Interviewer: The target is an Smr domain-containing protein from Chloroflexota.

Target sequence: MLIESELDLHRLTVDEAIEELELYLYEAFKRRLSLVRINHGKGTGALRQAVHRELRRNSMVKSFRPGGYGEGGVGVTIVEISDK

Starting antibody, numbered sequentially along each chain: VH: DVQLQESGPSLVKPSQTLSLTCSVTGDSVSRFLWSWIRKFPGNRLEYMGYVRSSGSAYYNPSLKSRISITRDTSKNQYYLDLNSVTTEDTATYYCANYIRLYWGQGTLVTVSA VL: DIVLTQSPATLSVTPGNSVSLSCRASQSVKFFLHWYQQKSHESPRLLIKYASSLESGIPSRFSGSGSGTDFTLSINSVETEDFGMYFCQQRDDDHLTFGGGTKLEIK

Structure prediction before any mutation:
Amino acid sequence: MLIESELDLHRLTVDEAIEELELYLYEAFKRRLSLVRINHGKGTGALRQAVHRELRRNSMVKSFRPGGYGEGGVGVTIVEISDK
Amino acid sequence: DVQLQESGPSLVKPSQTLSLTCSVTGDSVSRFLWSWIRKFPGNRLEYMGYVRSSGSAYYNPSLKSRISITRDTSKNQYYLDLNSVTTEDTATYYCANYIRLYWGQGTLVTVSA
Amino acid sequence: DIVLTQSPATLSVTPGNSVSLSCRASQSVKFFLHWYQQKSHESPRLLIKYASSLESGIPSRFSGSGSGTDFTLSINSVETEDFGMYFCQQRDDDHLTFGGGTKLEIK
Repeated sequence: MLIESELDLHRLTVDEAIEELELYLYEAFKRRLSLVRINHGKGTGALRQAVHRELRRNSMVKSFRPGGYGEGGVGVTIVEISDK
Repeated sequence: DVQLQESGPSLVKPSQTLSLTCSVTGDSVSRFLWSWIRKFPGNRLEYMGYVRSSGSAYYNPSLKSRISITRDTSKNQYYLDLNSVTTEDTATYYCANYIRLYWGQGTLVTVSA
Repeated sequence: DIVLTQSPATLSVTPGNSVSLSCRASQSVKFFLHWYQQKSHESPRLLIKYASSLESGIPSRFSGSGSGTDFTLSINSVETEDFGMYFCQQRDDDHLTFGGGTKLEIK
């Protein structure tokens, strides 16, 4: 099926990852994607926490949640893109 | 910390090509989108375009036949080339990151005979 | 081009007073409008992104509002360091455009 959009951040520094995330979300919104996957990995949780902090304040994000079974688990965050 | 620094000639003669370099530290030119913006005398700002991580570019339609924005990932630099300049191209030129919105210090380029 | 019209062109204010700066777009830009401050001999400084999001490190006396075509930058209790030029910028399409600016000066 089409989870046609996934952004892989797990090999990046936090600063690099947040910049990549901001650009990705902006482009995802412009292209009217509805649901995207952010792969930040499990690690120590530092990258995940930084990603979640950006998602909470980003105007292009409607909601987000950890990945579940079949979605990549806690190393992935599922993001619903705002439709406004 | 991310820094962008413009470099190149401060004086260019009409009909020549204006060539500027943006040197990036603390971020990678092979990722993201990288912009050129200029400010004319009188404080008018004009967006010139960007180069994407793929190497493809967007150009302001008013400049489309004269502008090229390219990157060199091995030097972590990106470039502006503006052909066939006139005195109306005199401006302060800034490099900037497209999405994080941080700018270089700017470099004044004067086009005069 | 999406034209951004800023008003007033010049705004004189006594420090301590509050002001509002207007930016109007020729067509809807949704919330894709940013505000910058530029002081003499400096590069532009981002204040507000996406109409109302205060950039990190910017004093809370700055705020932004509006959507669509009408946007406002508000400065509560202007301080002497706030004098300078203010520009709006739209990012609804790749052809980014800027307003003509508002000069904030001491009364």

All structures and binding outcomes here are computed, not measured.

The first step pairs VH F32L with VH I99F. Phe32 rests against target Glu19 and Glu20, and Ile99 against target Glu22, Leu23 and Tyr26. What is the expected effect?

Designer: It is expected to diminish binding sharply. No reliable pose emerges. A ring at 99 may crowd the target helix, but either substitution could be responsible.

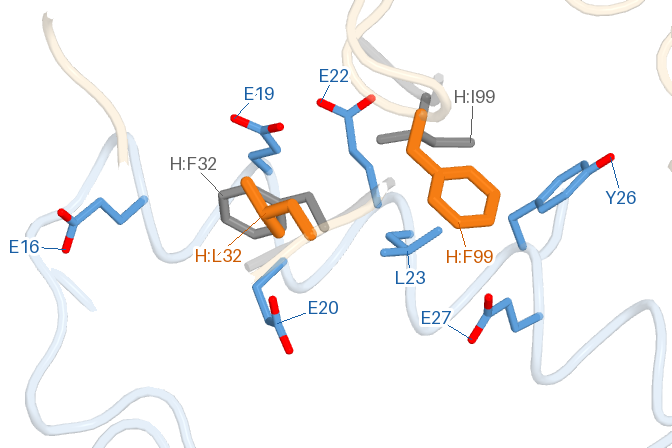
VH I99F and F32L overlaid on the earlier pose near target Glu19, Leu23 and Tyr26, with old side chains gray, new ones orange and target residues blue. In every panel, a dashed line is a polar contact in that particular model; the text follows the consensus of the predictions, so the two can differ.

Interviewer: Next, VH F32L comes with VH L33W, where Leu33 touches target Leu23. Is affinity gained or lost?

Designer: A large gain is likely, and this becomes the current lead. Leu32 keeps its predecessor's contacts, while Trp33 spans target Leu23 and Glu27, plausibly covering more of the helix. VH Arg31 gains target Glu16 and Glu19, though VH Arg52 loses its salt bridge. The earlier setback now points toward I99F.

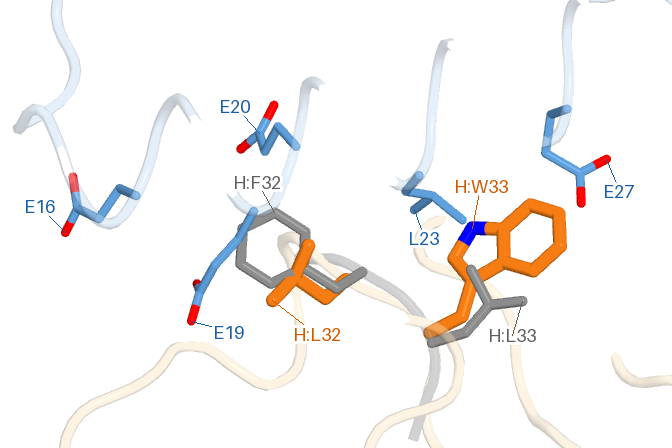
VH F32L and L33W beside target Glu19, Glu20, Leu23 and Glu27.

Interviewer: How do VH I99L and R100G compare with the current lead? Ile99 lies along the helix, and Arg100 forms salt bridges with target Glu19 and Glu22.

Designer: Binding is likely impaired. Leu99 misses target Tyr26, and Gly100 makes no lasting contact. Removing a positive charge from this acidic patch probably contributes.

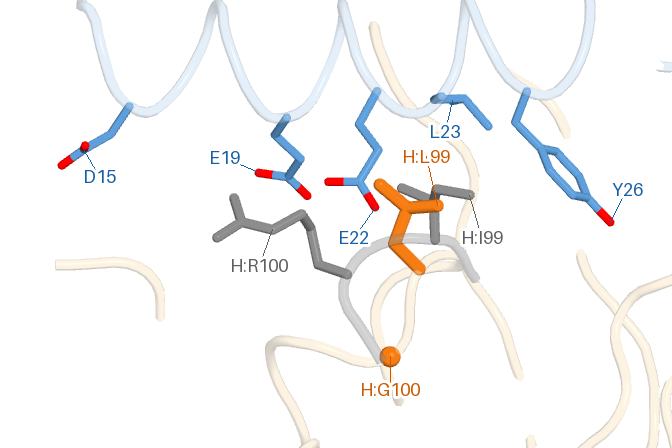
VH I99L and R100G near target Glu19, Glu22 and Tyr26.

Interviewer: What should VH I99L do alongside VL R91N? Both original residues contact target Tyr26, Arg91 with hydrogen bonds.

Designer: It is expected to weaken binding greatly, with no dependable pose. Disturbing two partners of that tyrosine together may be too much.

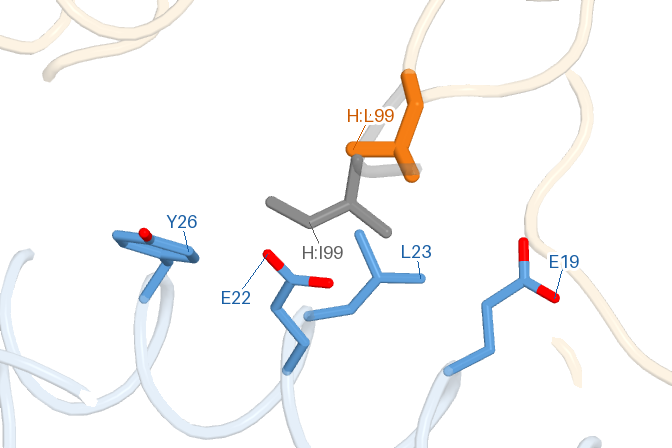
VH I99L with target Glu22, Leu23 and Tyr26.

Interviewer: Take VH D27E and VL F31L. Asp27 sits near the like-charged target Glu19, and Phe31 lies against target Ser59 and Met60. Gain or loss?

Designer: A large loss is likely. Glu27 retains the charge conflict, and Leu31 keeps only Ser59. Losing the ring's contact with methionine may matter, as may the polar bonds that VH Arg31 and VL Asp92 give up.

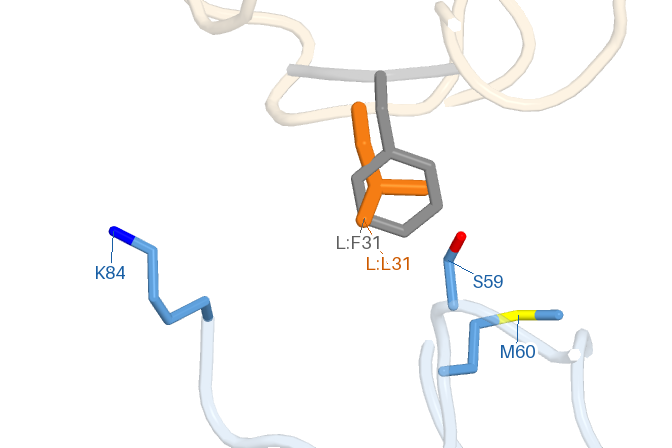
VL F31L near target Ser59 and Met60.

Interviewer: Where do VH W33K and VL Y50S leave us? Trp33 covers target Leu23 and Glu27, and Tyr50 touches target Met60.

Designer: Likely far below the current lead, without a credible pose. Both aromatic rings give way to polar groups, which presumably suit leucine and methionine poorly.

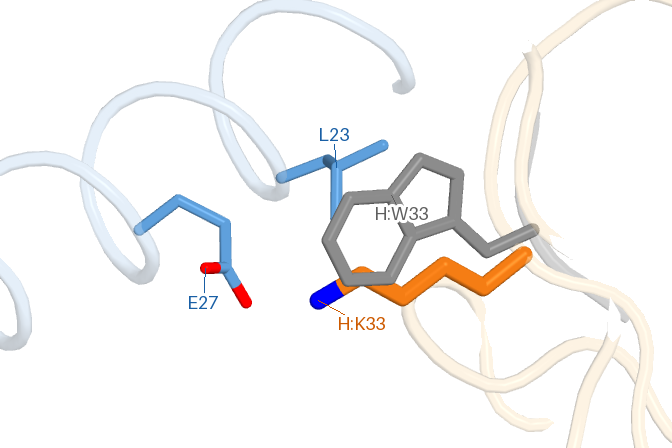
VH W33K overlaid on the earlier pose beside target Leu23 and Glu27.

Interviewer: What about VH Y98F with VL S53T? Tyr98 meets target Leu23 and Tyr26, while Ser53 has no stable partner.

Designer: The pair is expected to enhance binding and becomes the current lead. Phe98 keeps both contacts, so the hydroxyl seems dispensable, and Thr53 grazes target Arg57 and Ser59. These small differences don't clearly explain the gain.

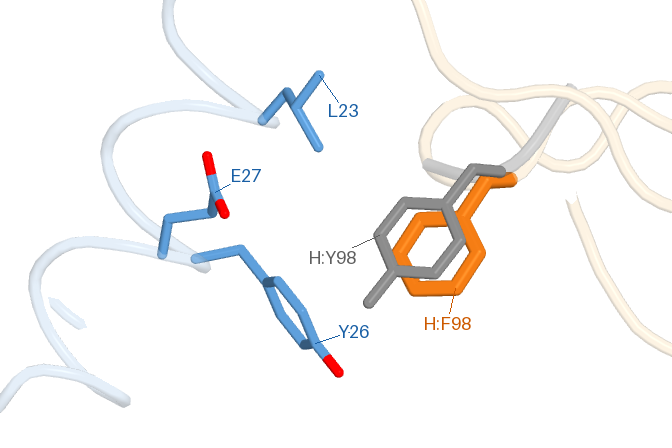
VH Y98F beside target Leu23 and Tyr26.

Interviewer: Now VH L101R and VL D92Y. Leu101 has no regular target contact, while Asp92 holds target Lys30 by a salt bridge and a backbone hydrogen bond. Which way does affinity go?

Designer: Likely far down, and no pose is trustworthy. Tyrosine cannot form the salt bridge, and arginine at 101 might unsettle its own loop.

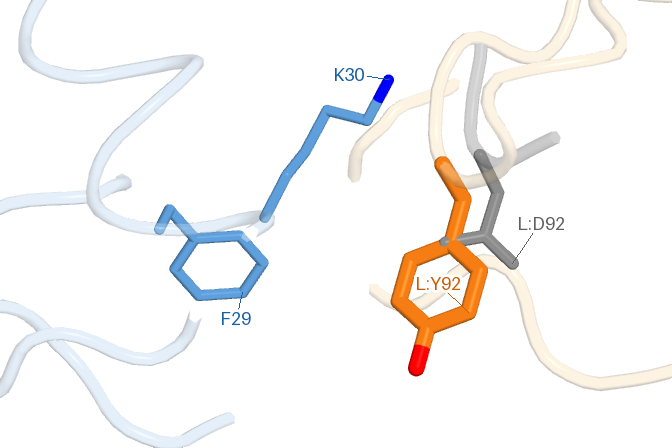
VL D92Y near target Phe29 and Lys30.

Interviewer: And VL D92Y with VH I99L, changing that Lys30 partner and the isoleucine on target Glu22, Leu23 and Tyr26?

Designer: Likely impaired relative to the current lead. Tyr92 keeps the backbone bond, and VL Asp94 picks up the salt bridge. Leu99 meets target Glu19 and Glu22 but leaves Leu23 and Tyr26, suggesting that isoleucine's shape fits better.

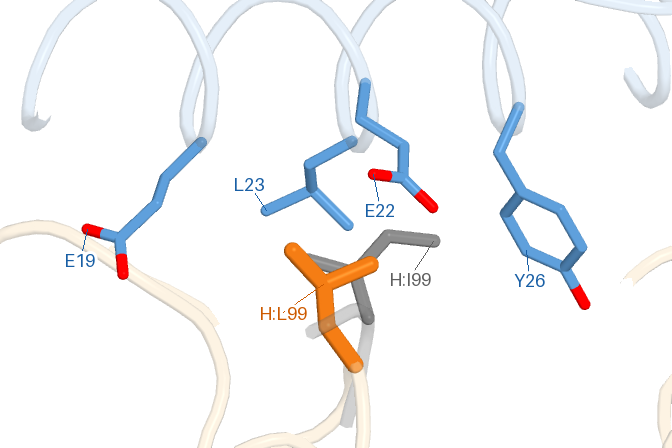
VH I99L among target Glu19, Glu22, Leu23 and Tyr26.

Interviewer: What is expected of VH R100Y with VL D92P? Arg100 bridges to target Glu22, and Asp92 to target Lys30.

Designer: Much weaker predicted binding, with no settled pose. Both charge pairs become impossible, and proline may also distort the VL loop.

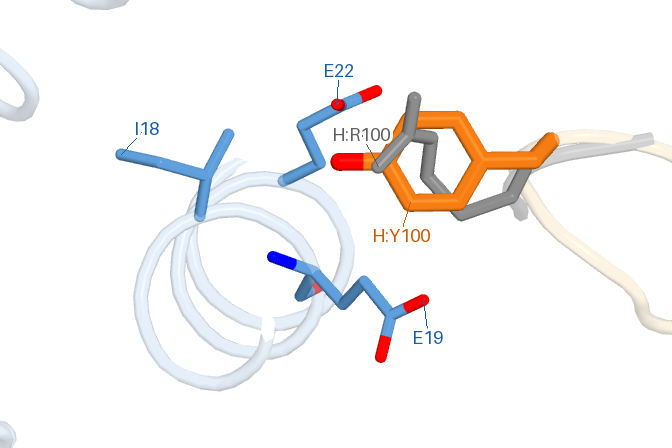
VH R100Y overlaid on the earlier pose near target Glu19 and Glu22.

Interviewer: Do VL F31D and Y50L gain or lose affinity? Both rings contact target Ser59 and Met60, and Phe31 also reaches target Phe29.

Designer: They likely lose a great deal, and the model finds no convincing placement. A carboxylate against this largely nonpolar patch is probably costly, and leucine offers less surface than tyrosine.

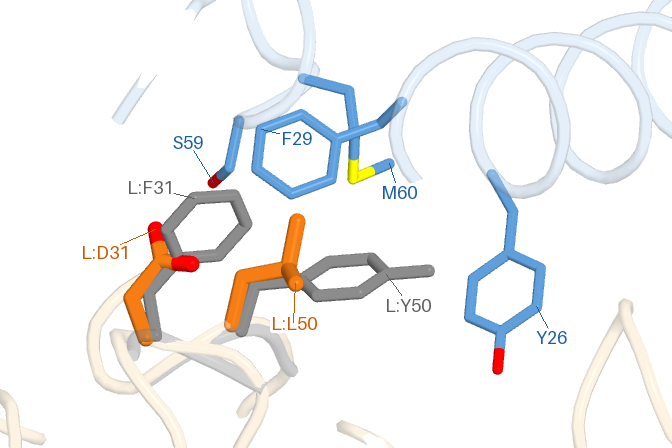
VL F31D and Y50L overlaid on the earlier pose near target Phe29, Ser59 and Met60.

Interviewer: How do VH W33L and VL R91D compare? Trp33 spans target Leu23 and Glu27, and Arg91 has a backbone hydrogen bond with target Tyr26.

Designer: Binding is likely much impaired. The pose shifts, Leu33 retains only Leu23, and Asp91 bonds to target Lys30 instead. The smaller side chain and reversed charge could each loosen the original fit.

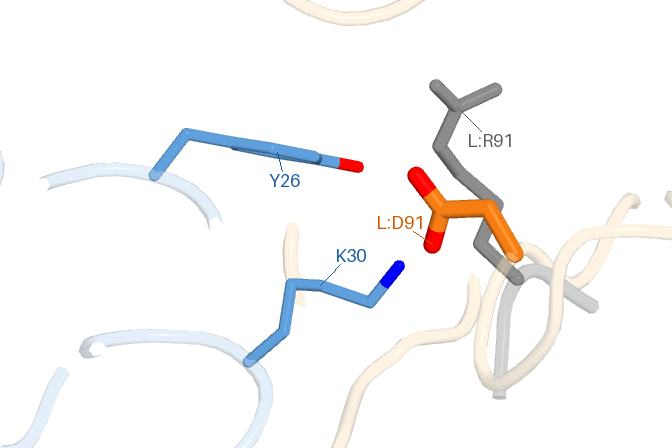
VL R91D with target Tyr26 and Lys30, the old binder overlaid on the new pose.

Interviewer: What is the effect of VH R100D and VL Y50V? Arg100 contacts target Glu19 and Glu22, and Tyr50 target Ser59 and Met60.

Designer: They are expected to diminish binding severely. The antibody moves, leaving both new residues just brushing target Arg32, and Val50 also target Arg31. The glutamates plausibly repel aspartate, and valine may be too short for Met60.

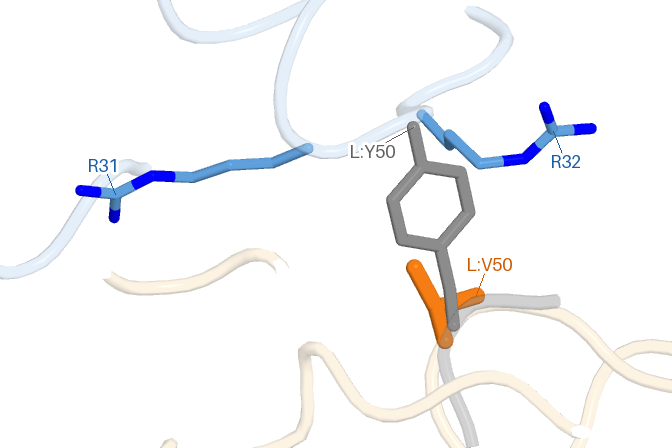
VL Y50V near target Arg31 and Arg32, the old binder overlaid on the new pose.

Interviewer: Consider VH I99Q and VL Y50G, replacing the residues against target Leu23 and Met60, respectively. Gain or loss?

Designer: A heavy loss is likely, and the pose is uncertain. Glutamine is polar and glycine has no side chain, so both hydrophobic contacts probably suffer.

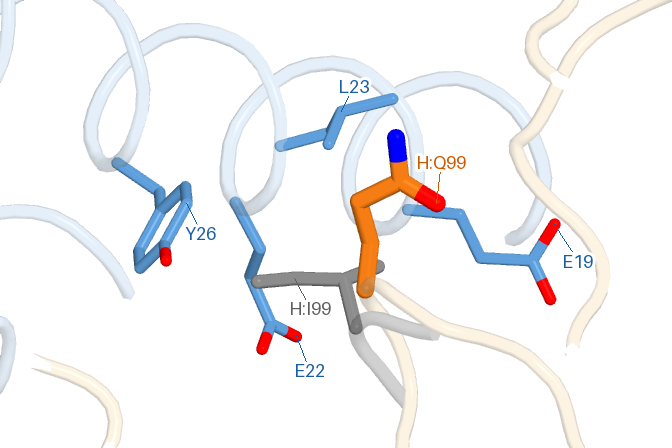
VH I99Q overlaid on the earlier pose near target Glu22, Leu23 and Tyr26.

Interviewer: How do VH D27G and VL F32I fare? Asp27 is still near target Glu19, and Phe32 touches target Tyr26, Phe29, Lys30 and Met60.

Designer: Binding is likely improved, making this the current lead. Gly27 removes the like-charge encounter, and Ile32 keeps Phe29 and Met60. VL Phe31 adds target Lys84, and VL Asp94 bridges to target Lys30. Reduced repulsion is plausible, but neither substitution is isolated.

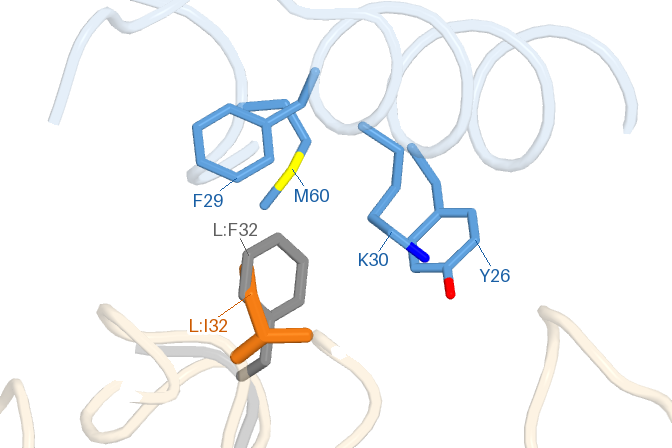
VL F32I with target Tyr26, Phe29, Lys30 and Met60.

Interviewer: What should VH R31N and VL F31Q do? Arg31 engages target Glu16, Glu19 and Glu20, while Phe31 contacts target Phe29, Ser59, Met60 and Lys84.

Designer: They are expected to reduce binding. Asn31 only skims Glu20, and Gln31 keeps just Met60. The lost salt bridges and aromatic surface probably both count.

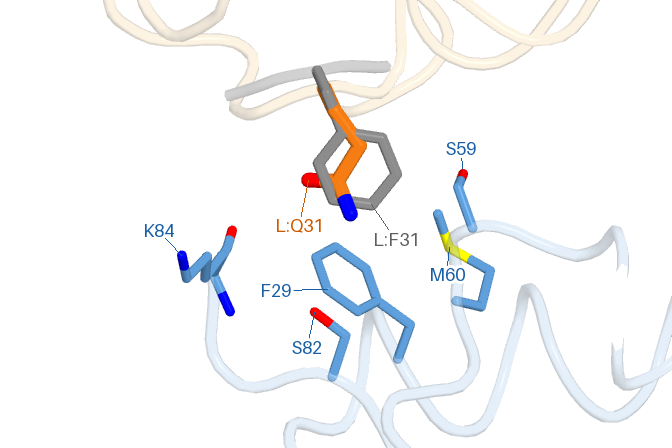
VL F31Q near target Phe29, Ser59, Met60 and Lys84.

Interviewer: Do VL K30N and R91N gain or lose affinity? Lys30 leans on target Phe29, and Arg91 on target Tyr26.

Designer: Likely neither; affinity probably holds, and the current lead stays. Asn30 bonds to the backbone of target Lys84, and Asn91 preserves the Tyr26 contacts with an added hydrogen bond. So R91N's earlier setback may reflect its pairing with VH I99L.

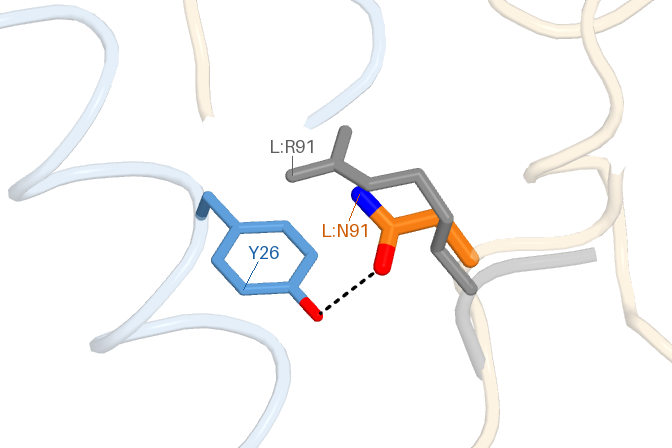
VL R91N beside target Tyr26.

Interviewer: Which design is best overall?

Designer: The one carrying VH D27G, F32L, L33W and Y98F with VL F32I and S53T. It is predicted to bind far better than the start, with a confidently modelled interface.

Final sequence: VH: DVQLQESGPSLVKPSQTLSLTCSVTGGSVSRLWWSWIRKFPGNRLEYMGYVRSSGSAYYNPSLKSRISITRDTSKNQYYLDLNSVTTEDTATYYCANFIRLYWGQGTLVTVSA VL: DIVLTQSPATLSVTPGNSVSLSCRASQSVKFILHWYQQKSHESPRLLIKYASTLESGIPSRFSGSGSGTDFTLSINSVETEDFGMYFCQQRDDDHLTFGGGTKLEIK

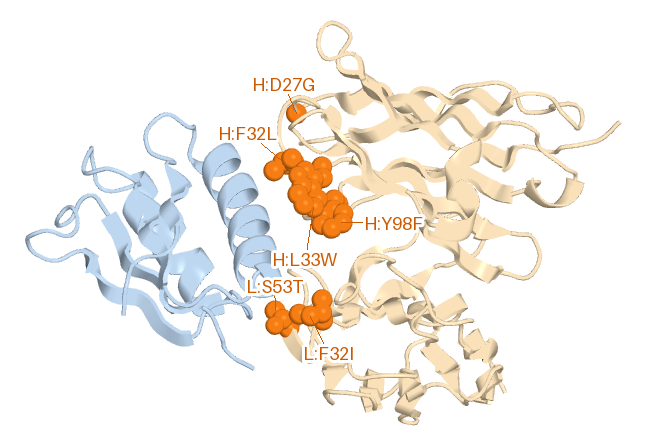
The final complex, with the target pale blue, the binder pale orange and side chains differing from the start as orange spheres.

Interviewer: What does this target want from a binder?

Designer: The predictions favor a hydrophobic core around target Leu23 and Tyr26, built from VH Leu32, Trp33, Phe98 and especially Ile99. The target's glutamates at 16, 19, 20 and 22 suit arginines at VH 31 and 100, and probably no acid at VH 27. The target patch of Phe29, Ser59 and Met60 favors rings at VL 31 and 50, supported by VL Ile32 and Thr53. VL 91 accepts arginine or, in one setting, asparagine against target Tyr26, while VL Asp92 and Asp94 suit target Lys30.

The predictions discourage replacing VH Ile99, stripping those rings, and removing or reversing the charges facing the glutamates. Because substitutions come in pairs, each single-position preference remains an inference.